Designing an antibody against the flavin prenyltransferase UbiX

This site on UbiX posed a problem of mixed chemistry. Lysines, arginines and glutamates lay among tyrosines and other greasy side chains, on a surface assembled from helices, strands and loops. Polar groups give up water when a binder covers them, so an antibody had to offer them suitable partners while also fitting against the nonpolar patches.

The target sequence was: MSVIIAITGASGIVLAERLIEELSKIKNIEIYTIISKNAENIMNYETFDIEKVRRLSGYIYREDELDAEISSSSFIADAMVIVPCSMKTLSSIANGFSDNLITRVAENILKLNKKLVVVPRDTPLSLNAIENMRKLKLQNALILPPNMAYYYKPKTVDDVTNFFVGKILDALGIENKLYERWKCQGFD

The starting antibody Fv was: VH: QVQLVESGGGVVQPGRSLRLSCAASGFTVNEVRNHWVRQAPGKGLEWVAVIQPRSGPTSYIESVKGRFTISRDNSKNTLYLQMNSLRVEDTAVYYCALVESYNGKFLINWGQGTLVTVSS VL: DVVMTQSPLSLAVTLGQPASISCRSTQSSPKDRLFYQYNWFQQRPGQSPRRLIYKISNRDSGVPDRFSGSESGTDFTLKISRVEAEDVGLYYCMQQRPSRWTFGQGTKVEIK

Here is the predicted structure of the unmutated complex.
Amino acid sequence: MSVIIAITGASGIVLAERLIEELSKIKNIEIYTIISKNAENIMNYETFDIEKVRRLSGYIYREDELDAEISSSSFIADAMVIVPCSMKTLSSIANGFSDNLITRVAENILKLNKKLVVVPRDTPLSLNAIENMRKLKLQNALILPPNMAYYYKPKTVDDVTNFFVGKILDALGIENKLYERWKCQGFD
Amino acid sequence: QVQLVESGGGVVQPGRSLRLSCAASGFTVNEVRNHWVRQAPGKGLEWVAVIQPRSGPTSYIESVKGRFTISRDNSKNTLYLQMNSLRVEDTAVYYCALVESYNGKFLINWGQGTLVTVSS
Amino acid sequence: DVVMTQSPLSLAVTLGQPASISCRSTQSSPKDRLFYQYNWFQQRPGQSPRRLIYKISNRDSGVPDRFSGSESGTDFTLKISRVEAEDVGLYYCMQQRPSRWTFGQGTKVEIK
């Protein structure tokens, strides 16, 4: 399974680190990681283990590597996750603007009907952000904003991080135990 | 166990063509990156070409673009290098190298090499 | 285009003594080191290349612990803590990208 992980300039880059860590534990998953220039800026302000990401990713790309093999529509990946997804990246993909590696790969994922998971993060949301999410949903992207949920009774930041990474893994169809799921009243 | 066996080397005149083969066993060539690397006598290693997994793209060193074509036959689990318009400077031992990714590690498997001599 | 430059190109070492080989990429900015993988290869006389070190400092399986890799500033270094007779051969640094490999010129290691 080939998974492309794009890390863009929005709060929550720790979600990408944790996702890459979980994916790296799974046999036969190849991880292609793209890091935007603005995501590198966020690393100065948020806790992020860049050496772990370097070690655990199969390959790492700059957003300006437009000649990378993953930019070709003949490169067939199974899924792409944009985590976190900046409002700039959201707008570019929603409107078909493919001026960097991340947006070009996302365009290929969409036109080849592969799975695109977008984790948009901004608070509050503008009308343009909402419209861009609607446009991507109409193109069958999965929109997974990091909205708070408390039914699993989180006590630490790690509990919250694991919950959202678990939701991303669910979206990829990958079995995991990162968060407590709703249980039906059932019997063993 | 993984084994890579190159074949198809020999002595040819400039301007002629040659096809190298790399037969793989214990491994699926379609699922990994397949490389050709050459070494001229008494010289260093020079990367020549790559073909990406599945229906992936190819890339070449500039000096062989338009003359060499990397390909594979999945039914035979074999990597190929078609070398056209050969030049004296293409004289080298040619190695196939396959890159397997596993749990964030990269394994590189090398063949034993096949000699191509281009001389009049 | 990327060029990998090794130094020295030839090294004669007394048995049991340390050896050090350096390598520099023409893409020597700190950000370039984040995105590219740097490896070290050994080629014994008459043999195929063998990877020693991947991702700057990680020993490949079956590589003796006398081999180590590191970075300092813009340079990548391969060290052999105590050279043995079997360490004779050619050593290459290599920048690994999915669509392109770039080898250094090679360093010949001999026993003096």

Binder residues carry the prefix H: for the heavy chain or L: for the light chain, and target residues have no prefix. Numbering runs sequentially along each chain rather than following an antibody scheme. All complexes were modelled and all binding outcomes predicted from them, with nothing measured.

In the starting model, H:Arg33 in CDR-H1 formed salt bridges with Glu30 and Glu69 and hydrogen bonds with Tyr32 and Tyr59. CDR-H3 rested against Lys27, Glu30, Gly58 and Tyr59. In the light chain, CDR-L1 reached Glu40 and Arg62, L:Lys55 bonded to the backbone of Arg55 and Ser57, and L:Pro98 lay against Tyr59, Tyr61 and Glu69. Each variant was made from, and compared with, the best design up to that point, called the baseline.

1. H:Asn103Gln, in CDR-H3, was predicted to be harmless, with no real gain either. The asparagine had only grazed Ser24, Ile26 and Lys27, and the glutamine, longer by a methylene group, grazed Ser24 and Lys25. Elsewhere, L:Phe35 lost its packing against Ile35. The replacement apparently exchanged one loosely placed amide for another, and the starting design remained the baseline.

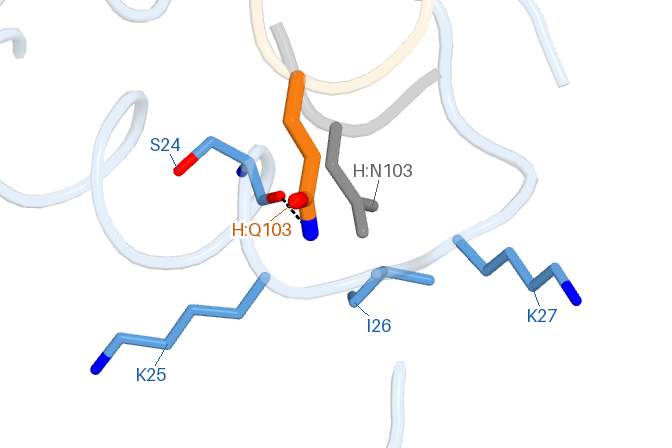
H:Asn103Gln beside target Ser24, Lys25, Ile26 and Lys27, with the old side chain in gray, the new one in orange and the target's residues in blue. Here and below, any dashes link polar atoms that lie close in one sampled model; the text goes by what most predictions agree on, which may be fewer bonds.

2. The prediction for H:Gly104Lys, at the next position in the loop, was neutral. Glycine, which has no side chain, had made glancing contact with Arg55 and Leu56, whereas the lysine packed against Ser24. Its positive charge found no salt bridge, and the added packing seemed to be worth little. The baseline did not change.

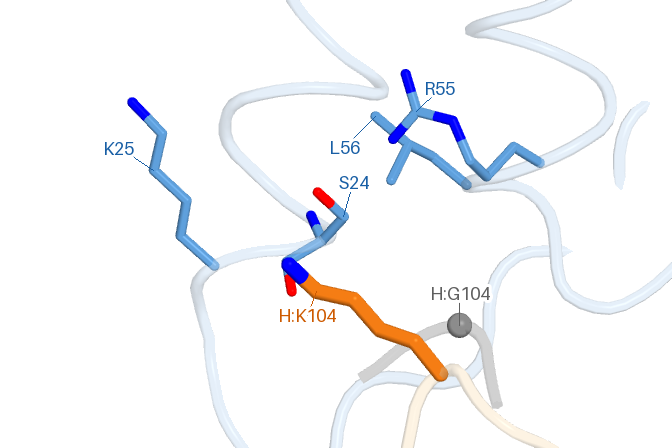
H:Gly104Lys with target Ser24, Lys25, Arg55 and Leu56.

3. L:Lys31Phe, in CDR-L1, was predicted to make no appreciable difference. The lysine had both packed against Glu40 and formed a salt bridge with it, and the phenylalanine kept only the packing. This suggested that the ion pair contributed little, as is common when water competes for both charges. The replacement was not kept.

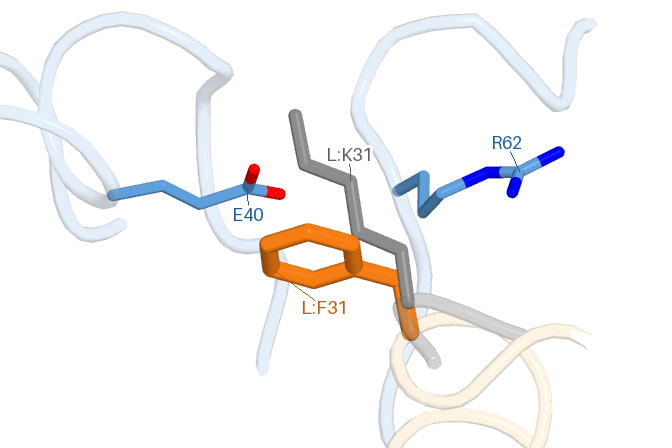
L:Lys31Phe with target Glu40 and Arg62.

4. H:Gly104Tyr was predicted to be harmless but no improvement. Where glycine had skimmed Arg55 and Leu56, the aromatic side chain settled against Ser24 and Leu56. There was evidently room for a large residue, but filling that room earned nothing, and the baseline stayed as it was.

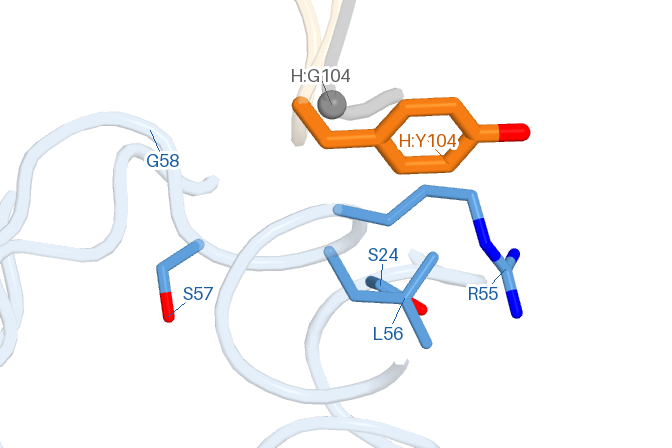
H:Gly104Tyr with target Ser24, Arg55, Leu56, Ser57 and Gly58.

5. Together, H:Gln52Phe in CDR-H2 and H:Ser101Arg in CDR-H3 were predicted to be harmful. The glutamine had packed against Glu69 and the serine against Glu30, but the variant could not be placed reliably on the target, so its contacts were unknown. An arginine near a glutamate might have looked attractive on charge alone, yet both replacements added bulk at positions already touching the target. Crowding was a possible cause, though neither replacement could be singled out, and both were dropped.

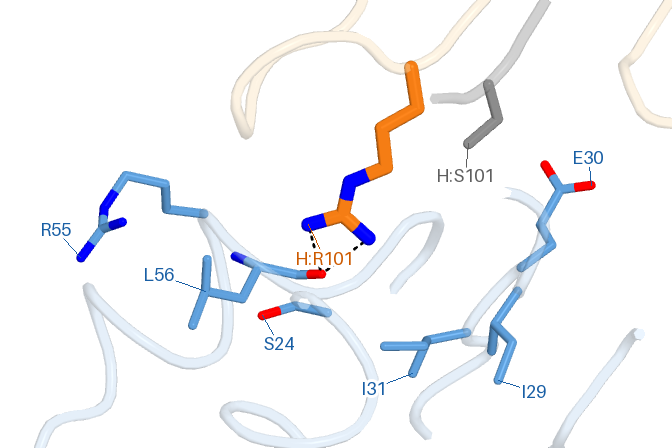
H:Ser101Arg with target Ser24, Ile29, Glu30, Ile31, Arg55 and Leu56.

6. H:Gly104Leu was predicted to be harmful. The glycine had lain lightly against Arg55 and Leu56, and with leucine the modelling gave no trustworthy binding arrangement. Neither size nor the loss of glycine's flexibility was a sufficient explanation, since lysine and tyrosine had been tolerated here. The cause remained unclear, and the baseline kept its glycine.

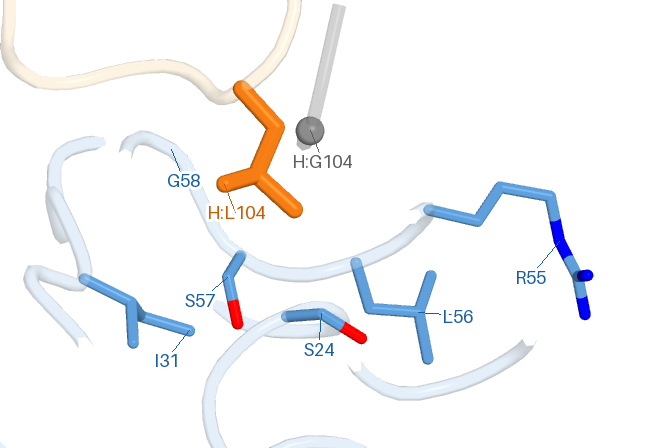
H:Gly104Leu with target Ser24, Ile31, Arg55, Leu56, Ser57 and Gly58.

7. L:Gln96Met, in CDR-L3, was predicted to be very helpful. Old and new side chains alike only brushed Tyr59, but the antibody shifted on the target. H:Ser101 now hydrogen-bonded through its backbone to Asn28, including a backbone-to-backbone link, and H:Tyr102 gained packing against Lys25. In exchange, H:Arg33 gave up its salt bridge with Glu69 and its packing on Tyr59, and H:Gln52 left Glu69. The benefit probably came from this reseating of CDR-H3, although the local contacts did not show why a flexible, nonpolar side chain in place of an amide should cause it. This variant became the baseline.

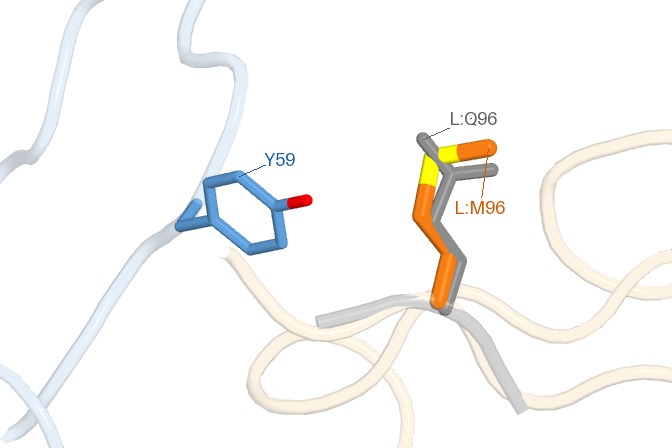
L:Gln96Met near target Tyr59, with the old binder laid onto the new pose.

8. L:Met96Glu was predicted to be very harmful. The glutamate actually engaged Tyr59 more closely than methionine had, both packing against it and forming a hydrogen bond. However, the antibody moved again, and H:Ser101 lost part of its bonding to Asn28 while H:Tyr102 came away from Lys25. A new backbone bond from L:Arg33 to Arg54 did not compensate, nor did relief of the like-charge approach between L:Asp32 and Glu65. The cost of partly burying a carboxylate and the disturbance of CDR-H3 plausibly outweighed the local gain. Methionine was retained.

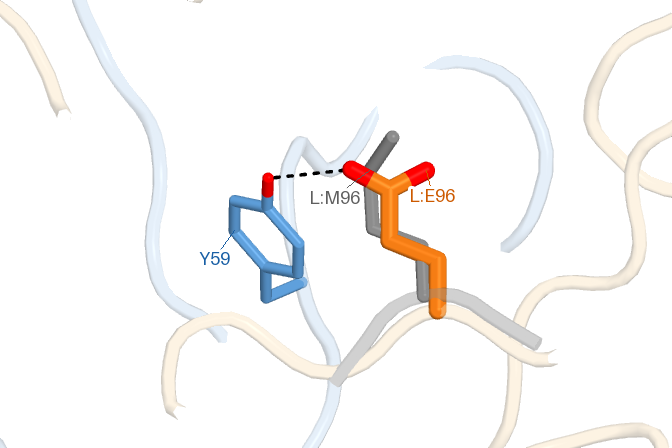
L:Met96Glu near target Tyr59, with the old binder superposed on the new pose.

9. For H:Ser55Arg in CDR-H2, combined with H:Gly104His, the prediction was strongly harmful. The serine had had no stable contact, and the arginine reached Ile76. The histidine packed against Leu56, replacing glycine's faint contacts with Ser24 and the stretch from Arg55 to Ser57. The antibody shifted and recovered some packing seen at the start, including H:Gln52 on Glu69, but H:Ser101 lost its bonds to Asn28 and H:Tyr102 its contact with Lys25. That looked like a poor trade, whichever replacement drove it, and neither was kept.

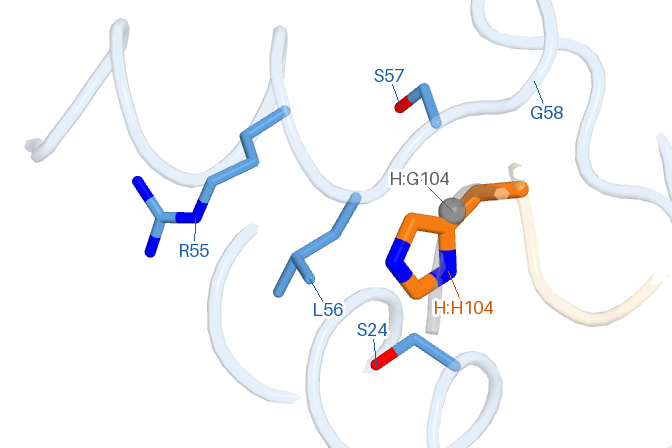
H:Gly104His with target Ser24, Arg55, Leu56, Ser57 and Gly58.

10. The pairing of H:Pro57Ala in CDR-H2 with H:Tyr102Pro in CDR-H3 was predicted to be very harmful. The original proline had packed against Ile76, while alanine scarcely reached Ser74. The tyrosine had lain against Lys25 and Lys27, while the new proline merely grazed Ser24. H:Ser101 lost its backbone-to-backbone bond with Asn28, though it gained a hydrogen bond to Glu30, and H:Ser55 picked up Ile76. Proline restricts the backbone and may have distorted CDR-H3, but packing was lost at both replaced positions, so the blame could not be divided. The baseline stood.

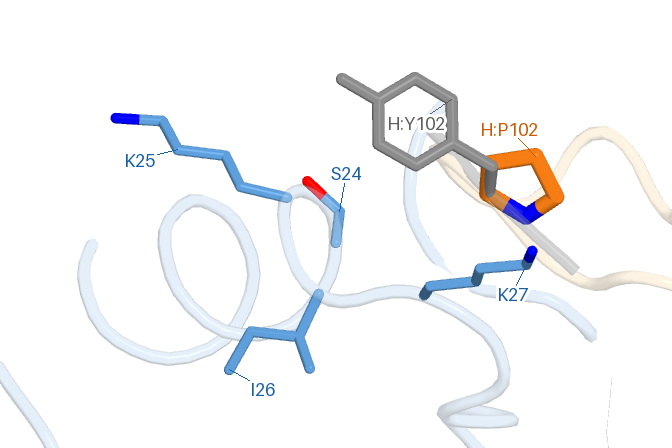
H:Tyr102Pro with target Ser24, Lys25, Ile26 and Lys27.

11. H:Arg54Ile, in CDR-H2, was predicted to be helpful. Both residues packed against Met1, but isoleucine offered a compact hydrocarbon surface without a charge to accommodate, which probably suited the nonpolar methionine better. Elsewhere, H:Arg33 gained packing against Glu30 and the backbone of L:Met96 bonded to Tyr59, while L:Arg97 lost its packing on Glu69. The variant was adopted as the baseline, now carrying both L:Met96 and H:Ile54.

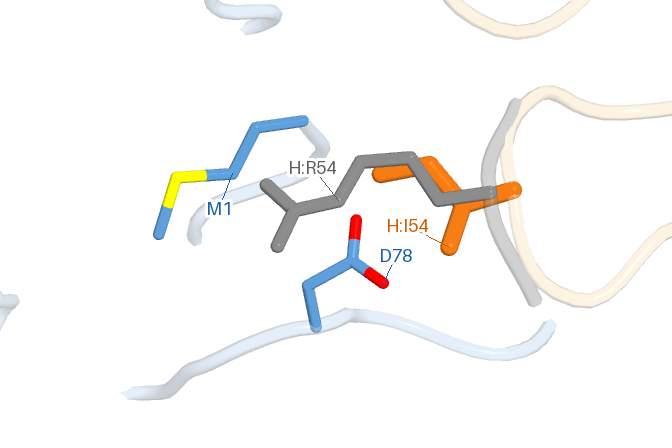
H:Arg54Ile with target Met1 and Asp78.

12. H:Asn103Tyr and L:Phe35Tyr together were predicted to be harmless, leaving binding about the same. H:Asn103 by now had a backbone-to-backbone bond with Ser24, and tyrosine preserved it while adding packing against Lys25 and Leu56. In CDR-L1, the new tyrosine kept phenylalanine's contacts with Tyr61 and Glu65 but lost those with Ile60 and Arg62. A gain and a loss may have cancelled, or both may have been unimportant. The pair was not carried forward.

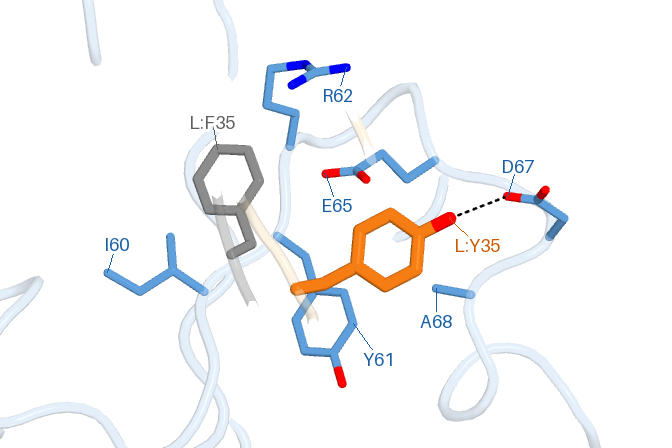
L:Phe35Tyr with target Ile60, Tyr61, Arg62, Glu65, Asp67 and Ala68.

13. A harmful effect was predicted for H:Arg33Val combined with H:Ser59Leu. The arginine had packed against Glu30, paired with its charge and hydrogen-bonded to Tyr32, whereas the short, nonpolar valine hardly reached Glu30. Neither serine nor leucine at H:59, in CDR-H2, made steady contact with the target. The backbone bond from L:Met96 to Tyr59 also disappeared, although L:Arg97 returned to Glu69. Losing the arginine was the likelier cause, but it was not tested alone. The baseline was unchanged.

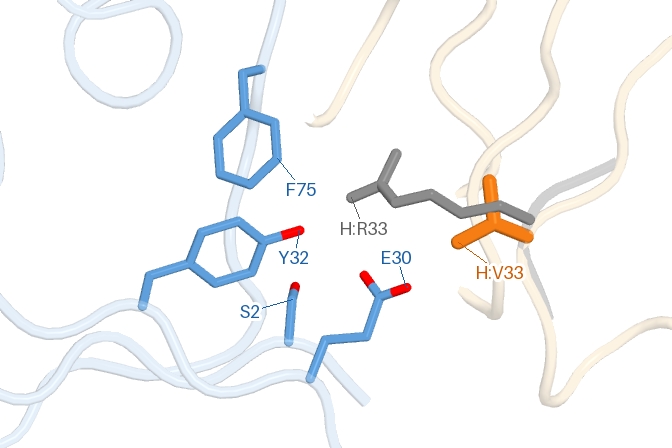
H:Arg33Val with target Ser2, Glu30, Tyr32 and Phe75.

14. H:Ser101Asn with L:Met96Phe was predicted to be very harmful. The asparagine kept the backbone-to-backbone link with Asn28 and the bond to the Ile29 backbone, but lost serine's additional backbone bond to Asn28. The phenylalanine packed against Tyr59 in place of methionine's backbone hydrogen bond. H:Arg33 gained a bond to Tyr59 and H:Ser55 touched Ile76, yet packing was lost between H:Arg33 and Glu30, H:Ile54 and Met1, and L:Phe35 and Glu65. Such scattered losses suggested that one or both bulkier side chains had loosened the fit. Both were discarded.

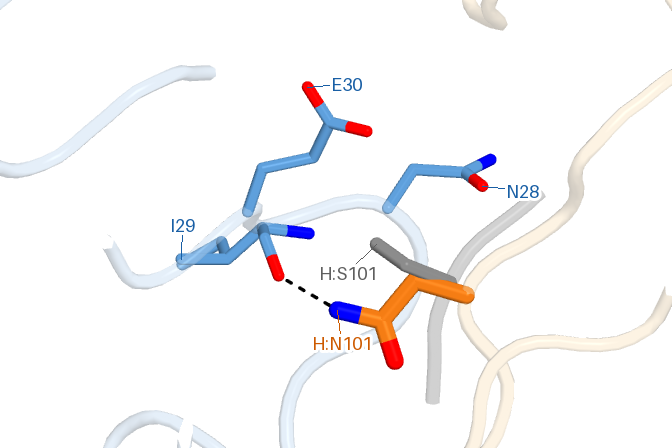
H:Ser101Asn with target Asn28, Ile29 and Glu30.

15. H:Tyr102Leu, together with L:Ser99Ile in CDR-L3, was predicted to be helpful. In this baseline the tyrosine had packed only against Lys25, and leucine reached both Lys25 and Lys27, whose long hydrocarbon stems can suit a nonpolar partner. The serine had just skimmed Phe75, whereas isoleucine packed against Glu69 and Ser74 and made a backbone hydrogen bond to Glu69. Its neighbour L:Arg97 also regained packing on Glu69. Both positions appeared better fitted, so the credit belonged to the pair, which was kept.

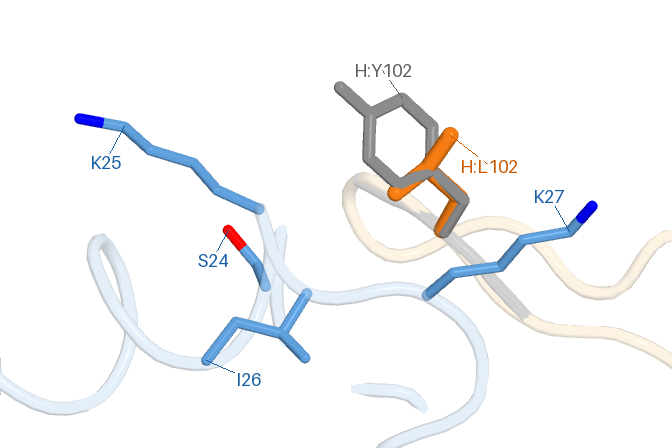
H:Tyr102Leu with target Ser24, Lys25, Ile26 and Lys27.

The best design overall came from variant 15 and carried L:Gln96Met, H:Arg54Ile, H:Tyr102Leu and L:Ser99Ile. It was predicted to bind far better than the starting antibody, and its interface was modelled with confidence.

Its sequence was: VH: QVQLVESGGGVVQPGRSLRLSCAASGFTVNEVRNHWVRQAPGKGLEWVAVIQPISGPTSYIESVKGRFTISRDNSKNTLYLQMNSLRVEDTAVYYCALVESLNGKFLINWGQGTLVTVSS VL: DVVMTQSPLSLAVTLGQPASISCRSTQSSPKDRLFYQYNWFQQRPGQSPRRLIYKISNRDSGVPDRFSGSESGTDFTLKISRVEAEDVGLYYCMQMRPIRWTFGQGTKVEIK

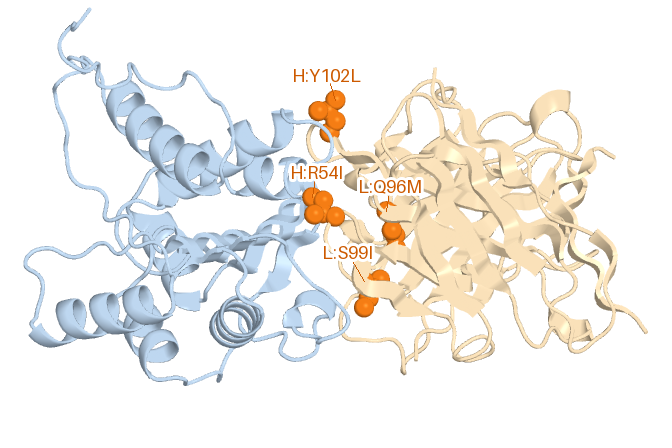
The whole final complex, with the target in pale blue, the binder in pale orange and the side chains that differ from the start as orange spheres.

Against this target, the predictions favored a CDR-H3 seated along the stretch from Ser24 to Ile29. A small serine at H:101 bonded to Asn28 and Ile29, and the backbone of H:103 bonded to Ser24. Every large predicted loss came with weakened bonding between H:101 and Asn28. Around this segment, the final model placed H:Glu100 in a salt bridge with Lys27, H:Arg33 against Glu30 and Tyr32, and L:Arg97 in a salt bridge with Glu69. H:Gln52 and L:Lys55 supplied hydrogen bonds to the target backbone, while H:Phe106, L:Gln37 and L:Pro98 packed around Tyr59.

All the retained replacements introduced nonaromatic, nonpolar side chains. The predictions favored methionine at L:96 near Tyr59, isoleucine at H:54 against Met1 and, as a pair, leucine at H:102 against the lysines and isoleucine at L:99 beside Glu69. They argued against glutamate at L:96 and leucine at H:104, where no replacement improved on glycine. On the weaker evidence of paired replacements, they also discouraged enlarging H:101, placing phenylalanine at L:96 or proline at H:102, and removing H:Arg33 or H:Pro57. An added local contact was not enough, and the favored variants were those that improved the modelled fit while keeping CDR-H3 bonded to the target.